Fitting a helical minibinder to an OmpR/PhoB-type domain

A tyrosine stands on a strand of the OmpR/PhoB-type domain-containing protein from Vogesella, beside a short proline-threonine loop and a methionine. Together with neighbouring loops, these form the site for a 91-residue minibinder. Every structure and binding effect described here is computed rather than measured.

Target sequence: MQSSLQVYPMSKRIQLSTQREVINPVSGARVKVSSNEYTLLRGITREGLQKEALIRLVWGGRWTLVSDSSYYNLLYRLRRNLAAIGIDNAVVTMPTYGVVLDCEVELVLSQPLPFSSQG

Starting binder: LKEKLKGLSPRGQRKELIKEEFKAFLMEKISLGAIVLKRMVRGHLQQLKSGKKSPEKVAEDFKIAVKALKKKMREAFKSAIEKFKKAMAAA

Predicted starting complex, target first:
């Protein structure tokens, strides 16, 4: 990611927690994602993945049994979840190749919820 | 970069830092594009080796993939140029 000089952010950023939450660091909005979406976000590099490599990443040794609809549904759900936290156009389909993630992913630890005094 | 900042006003320093960020972003994007292209070449050569598609289909798929990469890089450069202009005006 290119660092912002105060008012000039160049790239989209998300934070990904160990409890499968995706967090927009600007707004603080967050959404829980599926195990498959989490695995994709953990394993995709900024240079992207070909379709077969993506399927192998997410479904492992069962990759030859994965239908096209399962692949496209995964991408659809991930796009929907990112849109829900205000992150659009981050999952970019490159026709005939695969997917590029136009977004930086920062791995973060989940924080315990602050203990609230009920007084 | 420290040498360039010496003697500059705070506004001048902000402008120089914005220029450096812009240059770094463009160079990183070009490097990433080259990596993606290399992987597209490798992936399409593997499809040709597999025999699942005709050579003509592999070549057409490769052209489509490269065209999409070029389009995405053009959009990224255009967006970066617009953000650069705004940051420089606001500096």
């Amino acid at each position: 990611m290119q660092s912002s000089l105060q008012v000039y952010p160049m790239s989209k950023r998300i934070q990904l927690s160990t409890q499968r939450e995706v967090i927009n660091p600007v707004s603080g909005a967050r959404v829980k994602v599926s195990s498959n979406e989490y695995t994709l976000l953990r394993g995709i590099t900024r240079e992207g993945l070909q379709k077969e490599a993506l399927i192998r990443l997410v479904w492992g040794g069962r990759w030859t049994l994965v239908s096209d609809s399962s692949y496209y549904n995964l991408l659809y759900r991930l796009r929907r979840n990112l849109a829900a936290i205000g992150i659009d156009n981050a999952v970019v389909t490159m026709p005939t190749y695969g997917v590029v993630l136009d977004c930086e992913v920062e791995l973060v630890l989940s924080q315990p919820l602050p203990f609230s005094s009920q007084g | 970069l420290k040498e360039k900042l010496k003697g500059l006003s705070p506004r001048g320093q902000r402008k120089e830092l914005i220029k450096e960020e812009f240059k770094a972003f463009l160079m990183e994007k070009i490097s990433l594009g080259a990596i993606v292209l290399k992987r597209m070449v490798r992936g399409h050569l593997q499809q040709l080796k597999s025999g699942k598609k005709s050579p003509e289909k592999v070549a057409e798929d490769f052209k489509i993939a490269v065209k999409a990469l070029k389009k995405k890089m053009r959009e990224a450069f255009k967006s970066a140029i617009e953000k650069f202009k705004k940051a420089m005006a606001a500096a």

The binder's first helix runs past target Met10, Arg46, Glu47 and the tyrosine, Tyr97. Its second helix covers target Val92, Met94, Pro95 and Thr96. Each design is made from the current lead, initially this starting binder, and compared with it.

The first design changes phenylalanine 25 to isoleucine and arginine 39 to tyrosine, both in the first helix. Predicted binding is impaired. In the lead, Phe25 rests on target Met10, while Arg39 lies against target Tyr97 and forms a salt bridge with Glu47. The variant cannot be placed reliably, so the loss cannot be traced to either substitution, and neither is kept.

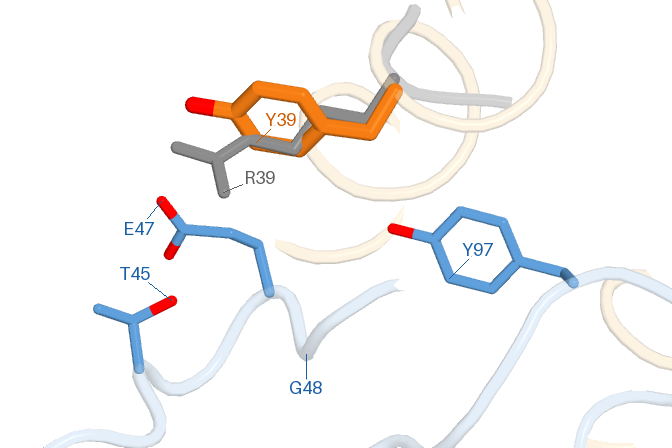
Arginine 39 to tyrosine, overlaid on the earlier pose, with the old side chain gray, the new one orange and target Thr45, Glu47, Gly48 and Tyr97 blue. Here and below, any dashes link polar atoms that lie close in one sampled model; a bond that most other predictions lack is treated as absent in the text.

With glycine 43 to histidine, in the first helix, computed binding comes out far stronger. Glycine only grazes target Gln50, whereas the histidine ring lies against both Gln50 and Tyr97. It probably fills space that glycine leaves empty, with a polar, aromatic surface suited to an amide and a tyrosine. This design becomes the current lead.

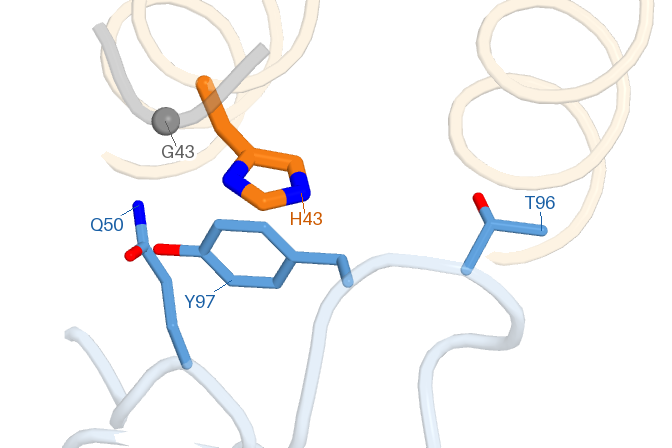
Glycine 43 to histidine, with target Gln50, Thr96 and Tyr97.

The variant with histidine 43 to tyrosine and, in the second helix, aspartate 61 to glutamate seems no different as a binder when modelled. Tyr43 covers the same target residues as histidine, suggesting that either ring serves. Glu61 keeps aspartate's packing and backbone hydrogen bond with target Thr96. Nearby contacts shift, and binder His44 loses its hydrogen bond to that threonine. The lead is unchanged.

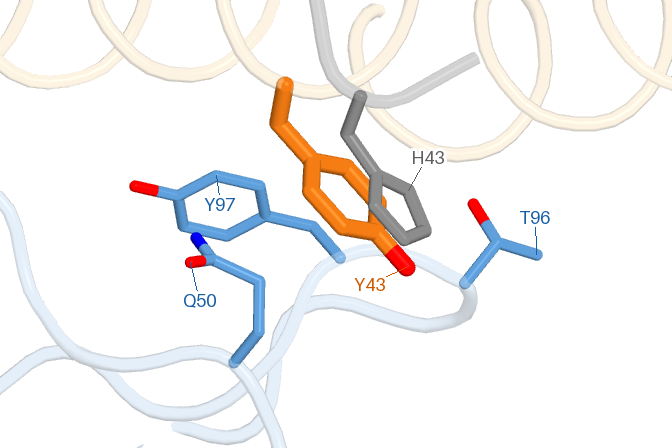
Histidine 43 to tyrosine, with target Gln50, Thr96 and Tyr97.

Next comes alanine 68 to valine, in the second helix, and the result is predicted to be a much looser binder. Alanine touches target Met94, and valine reaches Pro95 as well. However, binder Met40 and Lys72 lose contact with target Met94, and binder Ile64 with target Thr96. The branched side chain probably wedges the surfaces apart, so Ala68 stays.

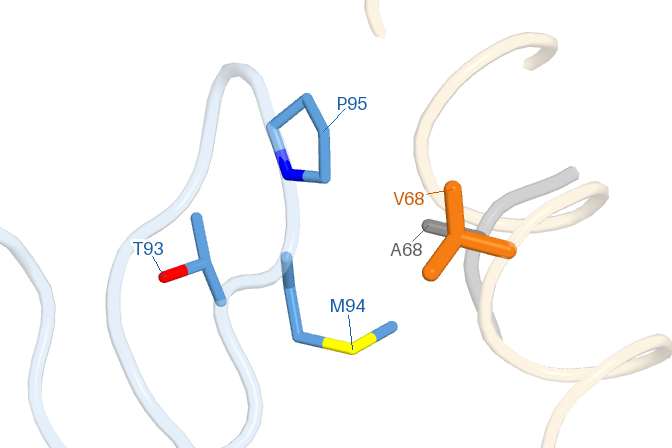
Alanine 68 to valine, beside target Thr93, Met94 and Pro95.

Changing arginine 14 to tyrosine and phenylalanine 25 to leucine is expected to make little difference to binding. Leu25 preserves phenylalanine's contacts with target Met10 and Ser11. Early in the first helix, Tyr14 reaches target Val7 where arginine had no steady partner, while binder Arg39 loses its salt bridge to target Glu47. These shifts may cancel or simply matter little, and the lead stands.

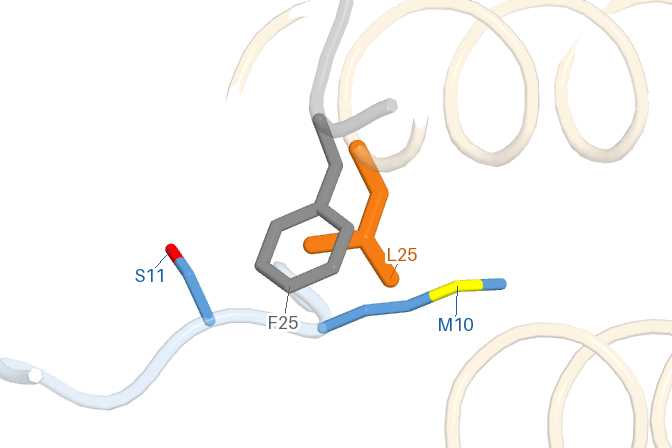
Phenylalanine 25 to leucine, beside target Met10 and Ser11.

Under glutamate 21 to arginine, isoleucine 64 to tryptophan and phenylalanine 84 to leucine, predicted binding is severely impaired. In the lead, Glu21 lies on target Met10, which binder Phe84 only brushes, and Ile64 fits against target Pro95 and Thr96. No dependable complex emerges for the variant. Charge reversal in the first helix or added bulk in the second could be responsible, and all three are dropped.

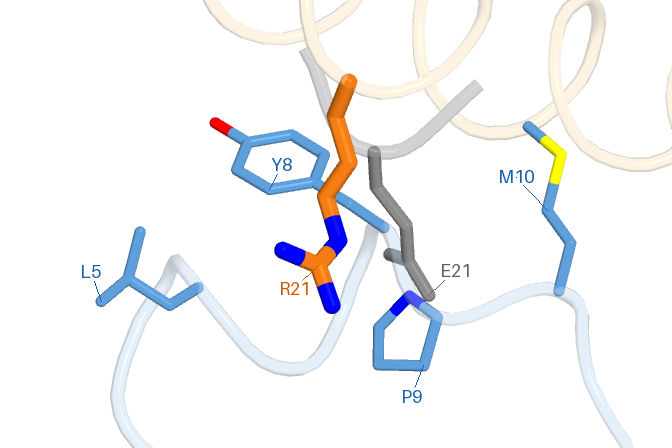
Glutamate 21 to arginine, with target Leu5, Tyr8, Pro9 and Met10.

With glutamate 28 to asparagine and aspartate 61 to glutamate, computed binding comes out weaker. Glu28, in the first helix, forms a salt bridge with target Arg46, which the shorter, neutral asparagine scarcely reaches. Glu61 behaves as it did in the earlier, tolerated pair, so the lost charge pairing is the likelier cause. Neither substitution is kept.

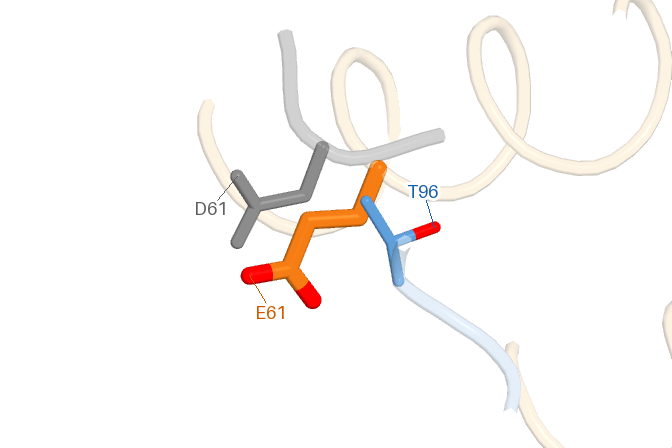
Aspartate 61 to glutamate, beside target Thr96.

The variant combining leucine 17 to isoleucine, leucine 32 to glutamine and histidine 44 to leucine is modelled as a far weaker binder. The original residues, spread along the first helix, meet target Leu5, Arg46 and Thr96 respectively, the last through a hydrogen bond. Leucine's side chain cannot make that bond, but the variant's placement is too uncertain to assign blame. The lead stands.

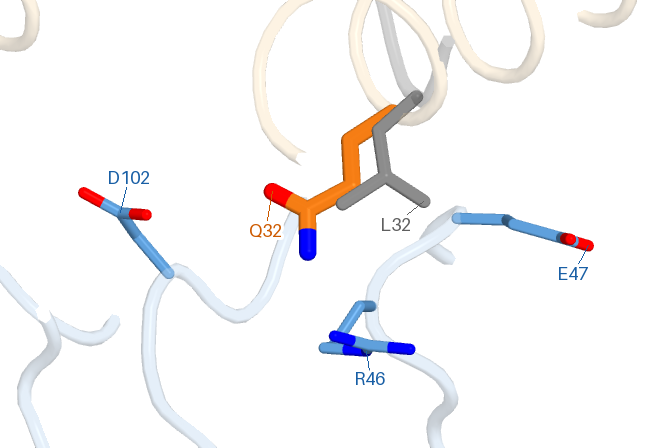
Leucine 32 to glutamine, overlaid on the earlier pose, with target Arg46, Glu47 and Asp102.

The next design carries leucine 17 to valine, phenylalanine 25 to methionine and lysine 72 to tyrosine, and is predicted to bind about as tightly as the lead. Val17 lets go of target Leu5, and Met25 keeps target Met10 but loses Ser11. In the second helix, Tyr72 retains lysine's contacts with target Val92, Met94 and Asp102 and adds a hydrogen bond to the aspartate. Gains may offset losses, and nothing is carried forward.

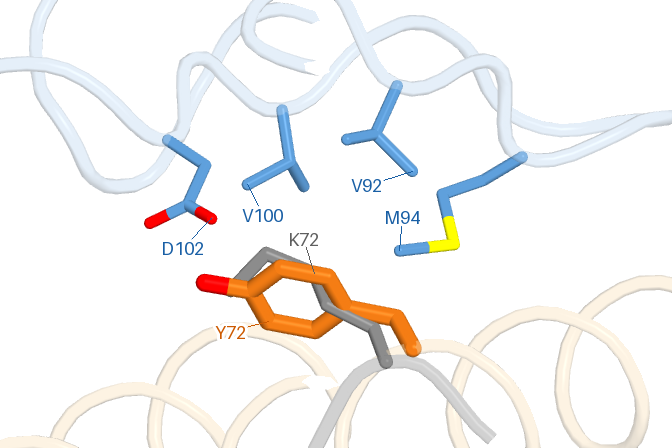
Lysine 72 to tyrosine, with target Val92, Met94, Val100 and Asp102.

Changing aspartate 61 to glycine is expected to weaken binding. The backbone hydrogen bond to target Thr96 survives, but the packing against that residue disappears. Aspartate and glutamate both supply this packing, so a side chain seems useful here, and glycine may also loosen the helix. Asp61 stays.

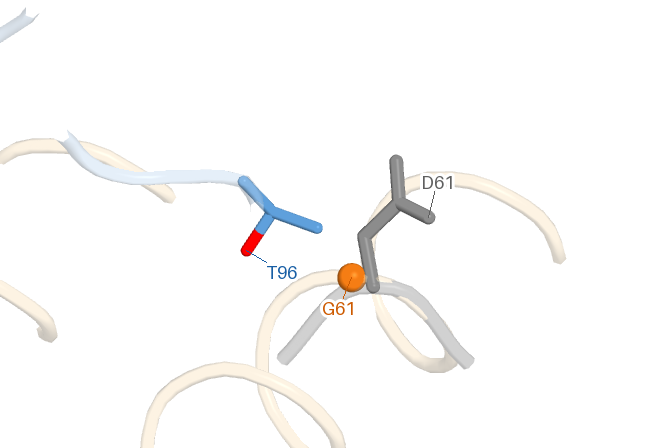
Aspartate 61 to glycine, beside target Thr96.

Under histidine 43 to tyrosine, isoleucine 64 to tryptophan and leucine 69 to phenylalanine, predicted binding is greatly impaired, and no trustworthy arrangement is found. Tyr43 was tolerated earlier, which directs suspicion to the second helix. There the lead's Ile64 meets target Pro95 and Thr96, and its Leu69 meets target Met94. Large rings may not fit these places, though neither substitution is tested alone. The lead is retained.

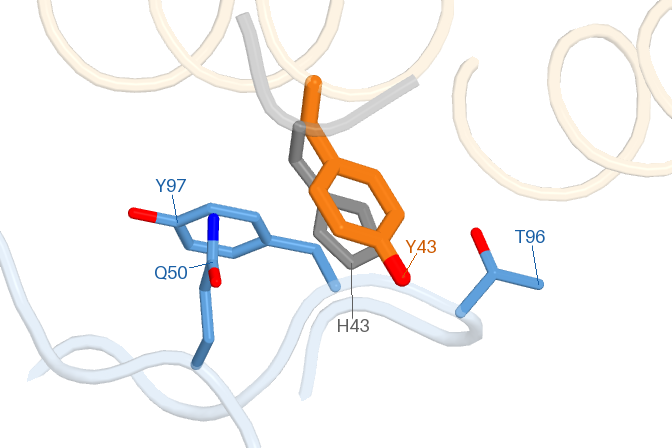
Histidine 43 to tyrosine, near target Gln50, Thr96 and Tyr97.

With isoleucine 64 to lysine alone, computed binding comes out weaker. Lysine still touches target Thr96 but gives up Pro95. A compact hydrocarbon side chain presumably suits the nonpolar proline ring better than a flexible, charged one, and Ile64 remains.

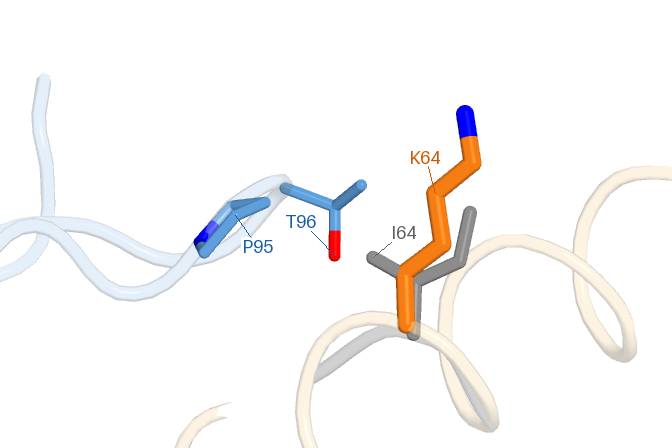
Isoleucine 64 to lysine, beside target Pro95 and Thr96.

The variant with isoleucine 35 to asparagine and lysine 72 to phenylalanine appears a stronger binder when modelled. In the first helix, Asn35 keeps isoleucine's contact with target Glu47 and adds a hydrogen bond to it. Phe72 meets target Val92, Met94 and Asp102 as lysine did, but its ring may better suit the nonpolar valine and methionine. Either could supply the gain, and both enter the current lead.

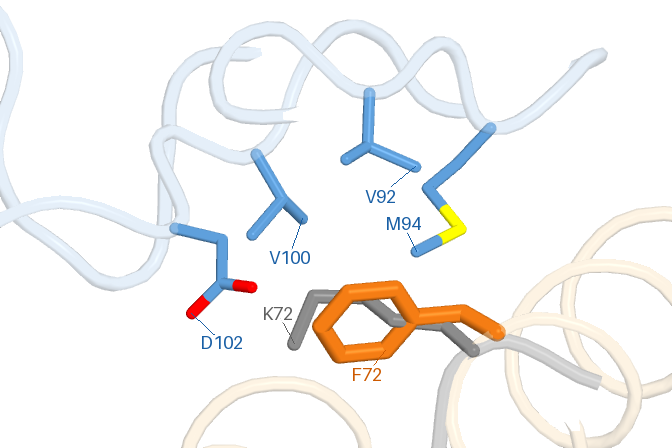
Lysine 72 to phenylalanine, with target Val92, Met94, Val100 and Asp102.

Phenylalanine 22 to tyrosine is evaluated with aspartate 61 to glutamate, and the result is predicted to bind about as tightly as the lead. Tyr22, in the first helix, rests on target Met10 just as phenylalanine does, and Glu61 again preserves the contacts with target Thr96. Both substitutions conserve the local chemistry, and neither is adopted.

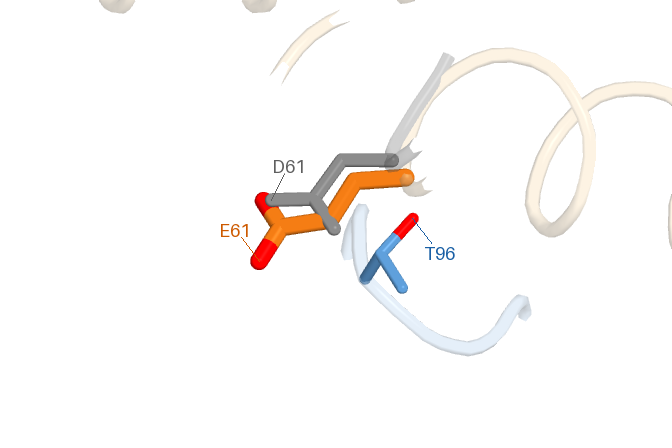
Aspartate 61 to glutamate, with target Thr96.

Changing phenylalanine 25 to asparagine, isoleucine 64 to glutamate and phenylalanine 72 to lysine is expected to make binding much weaker. Asn25 keeps target Met10 but loses Ser11, and Glu64 brings a charge against target Pro95. Lys72 gains a salt bridge to target Asp102 as binder Lys29 loses its own, and binder Leu69 leaves target Met94. Putting polar groups over several nonpolar surfaces probably accounts for the loss, and the lead stands.

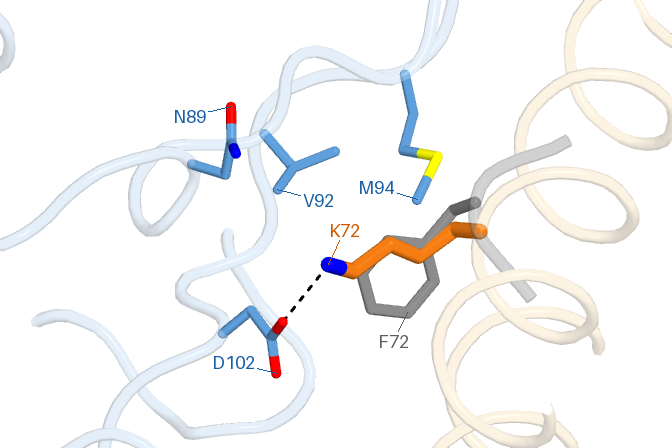
Phenylalanine 72 to lysine, with target Asn89, Val92, Met94 and Asp102.

Under arginine 14 to glycine, lysine 29 to histidine and alanine 65 to serine, predicted binding is improved. In the second helix, Ala65 hardly reaches the target, whereas serine's small hydroxyl hydrogen-bonds to target Thr96 and the backbone of Pro95. In the first, His29 replaces a salt bridge to target Asp102 with a hydrogen bond, and position 14 stays marginal. Serine offers an appealing explanation, but its effect is not isolated. All three pass into the current lead.

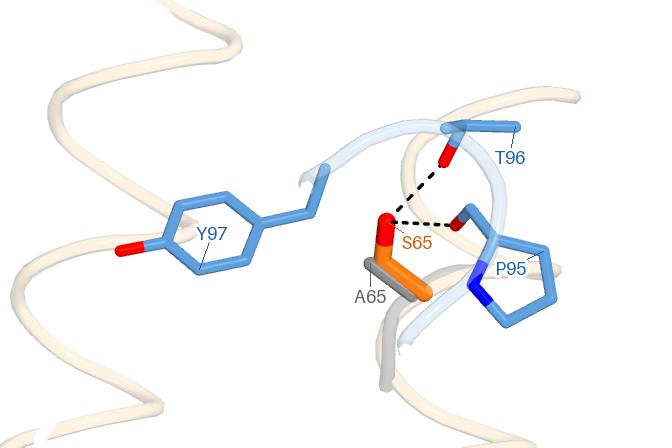
Alanine 65 to serine, with target Pro95, Thr96 and Tyr97.

With histidine 44 to methionine, computed binding comes out far weaker. In this lead His44 lies against target Thr96, while the variant has no well-defined position on the target. The earlier design containing Leu44 also fared badly, so this spot may prefer a polar ring to a nonpolar chain, although the contacts alone do not explain so large a loss. His44 stays.

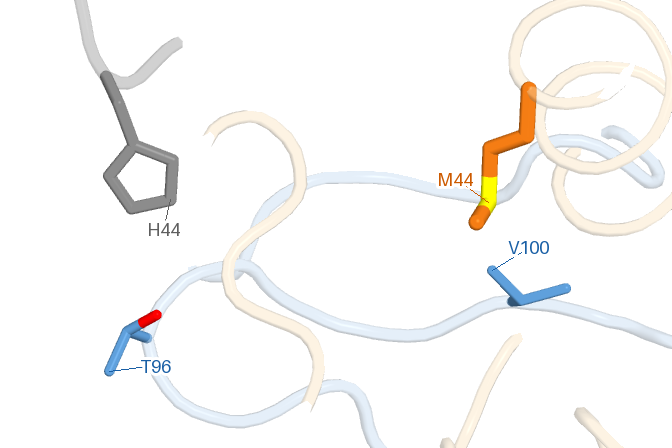
Histidine 44 to methionine, overlaid on the earlier pose, with target Thr96 and Val100.

The variant with serine 65 to glutamate and phenylalanine 72 to lysine is modelled as a much weaker binder, with no reliable fit. It removes the hydroxyl that bonds to target Pro95 and Thr96, along with the ring over target Val92 and Met94. Earlier leads accommodate Lys72, so a long, charged glutamate crowding the loop is the likelier disruption, though both may contribute. Neither is kept.

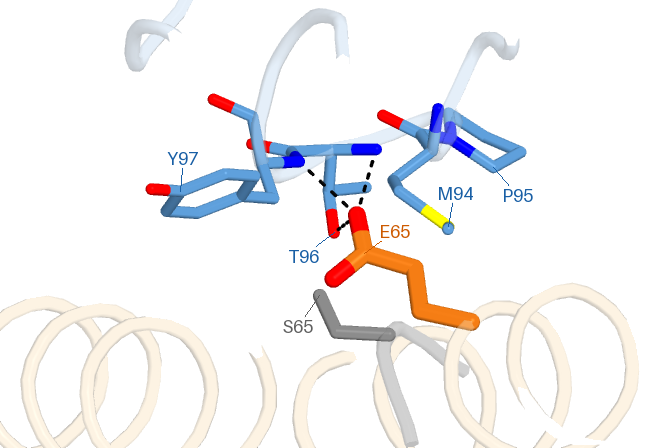
Serine 65 to glutamate, with target Met94, Pro95, Thr96 and Tyr97.

The best design overall is therefore the current lead, which differs from the start by Gly14, His29, Asn35, His43, Ser65 and Phe72 and is predicted to bind far more strongly.

Final binder: LKEKLKGLSPRGQGKELIKEEFKAFLMEHISLGANVLKRMVRHHLQQLKSGKKSPEKVAEDFKISVKALKKFMREAFKSAIEKFKKAMAAA

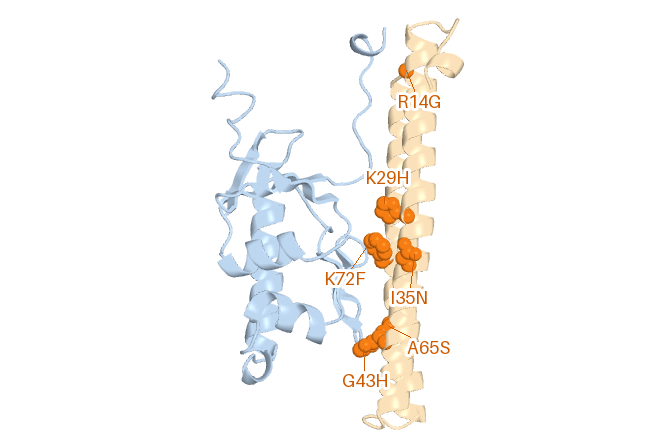
The whole final complex, with the target pale blue, the binder pale orange and the side chains that differ from the start as orange spheres.

The predictions favor a binder that closely fits the target's stretch from Met94 to Tyr97. The clearest gain is a ring at binder position 43, against target Gln50 and Tyr97. Single substitutions also support histidine at binder position 44, a side chain such as aspartate at 61, a compact hydrophobic residue at 64 and a small alanine at 68. Binder Asn35 and Phe72 are favored as a pair, and Ser65 as part of a group with His29 and Gly14.

Elsewhere, the favored designs cover target Met10 with nonpolar or aromatic side chains at binder positions 22 and 25, and face target Arg46 with an acid at binder position 28. The predictions argue against extra bulk at binder position 68, glycine at 61, charge at 64 and aliphatic replacements at 44. More tentatively, they disfavor large rings at 64 and 69 and a long, charged side chain at 65.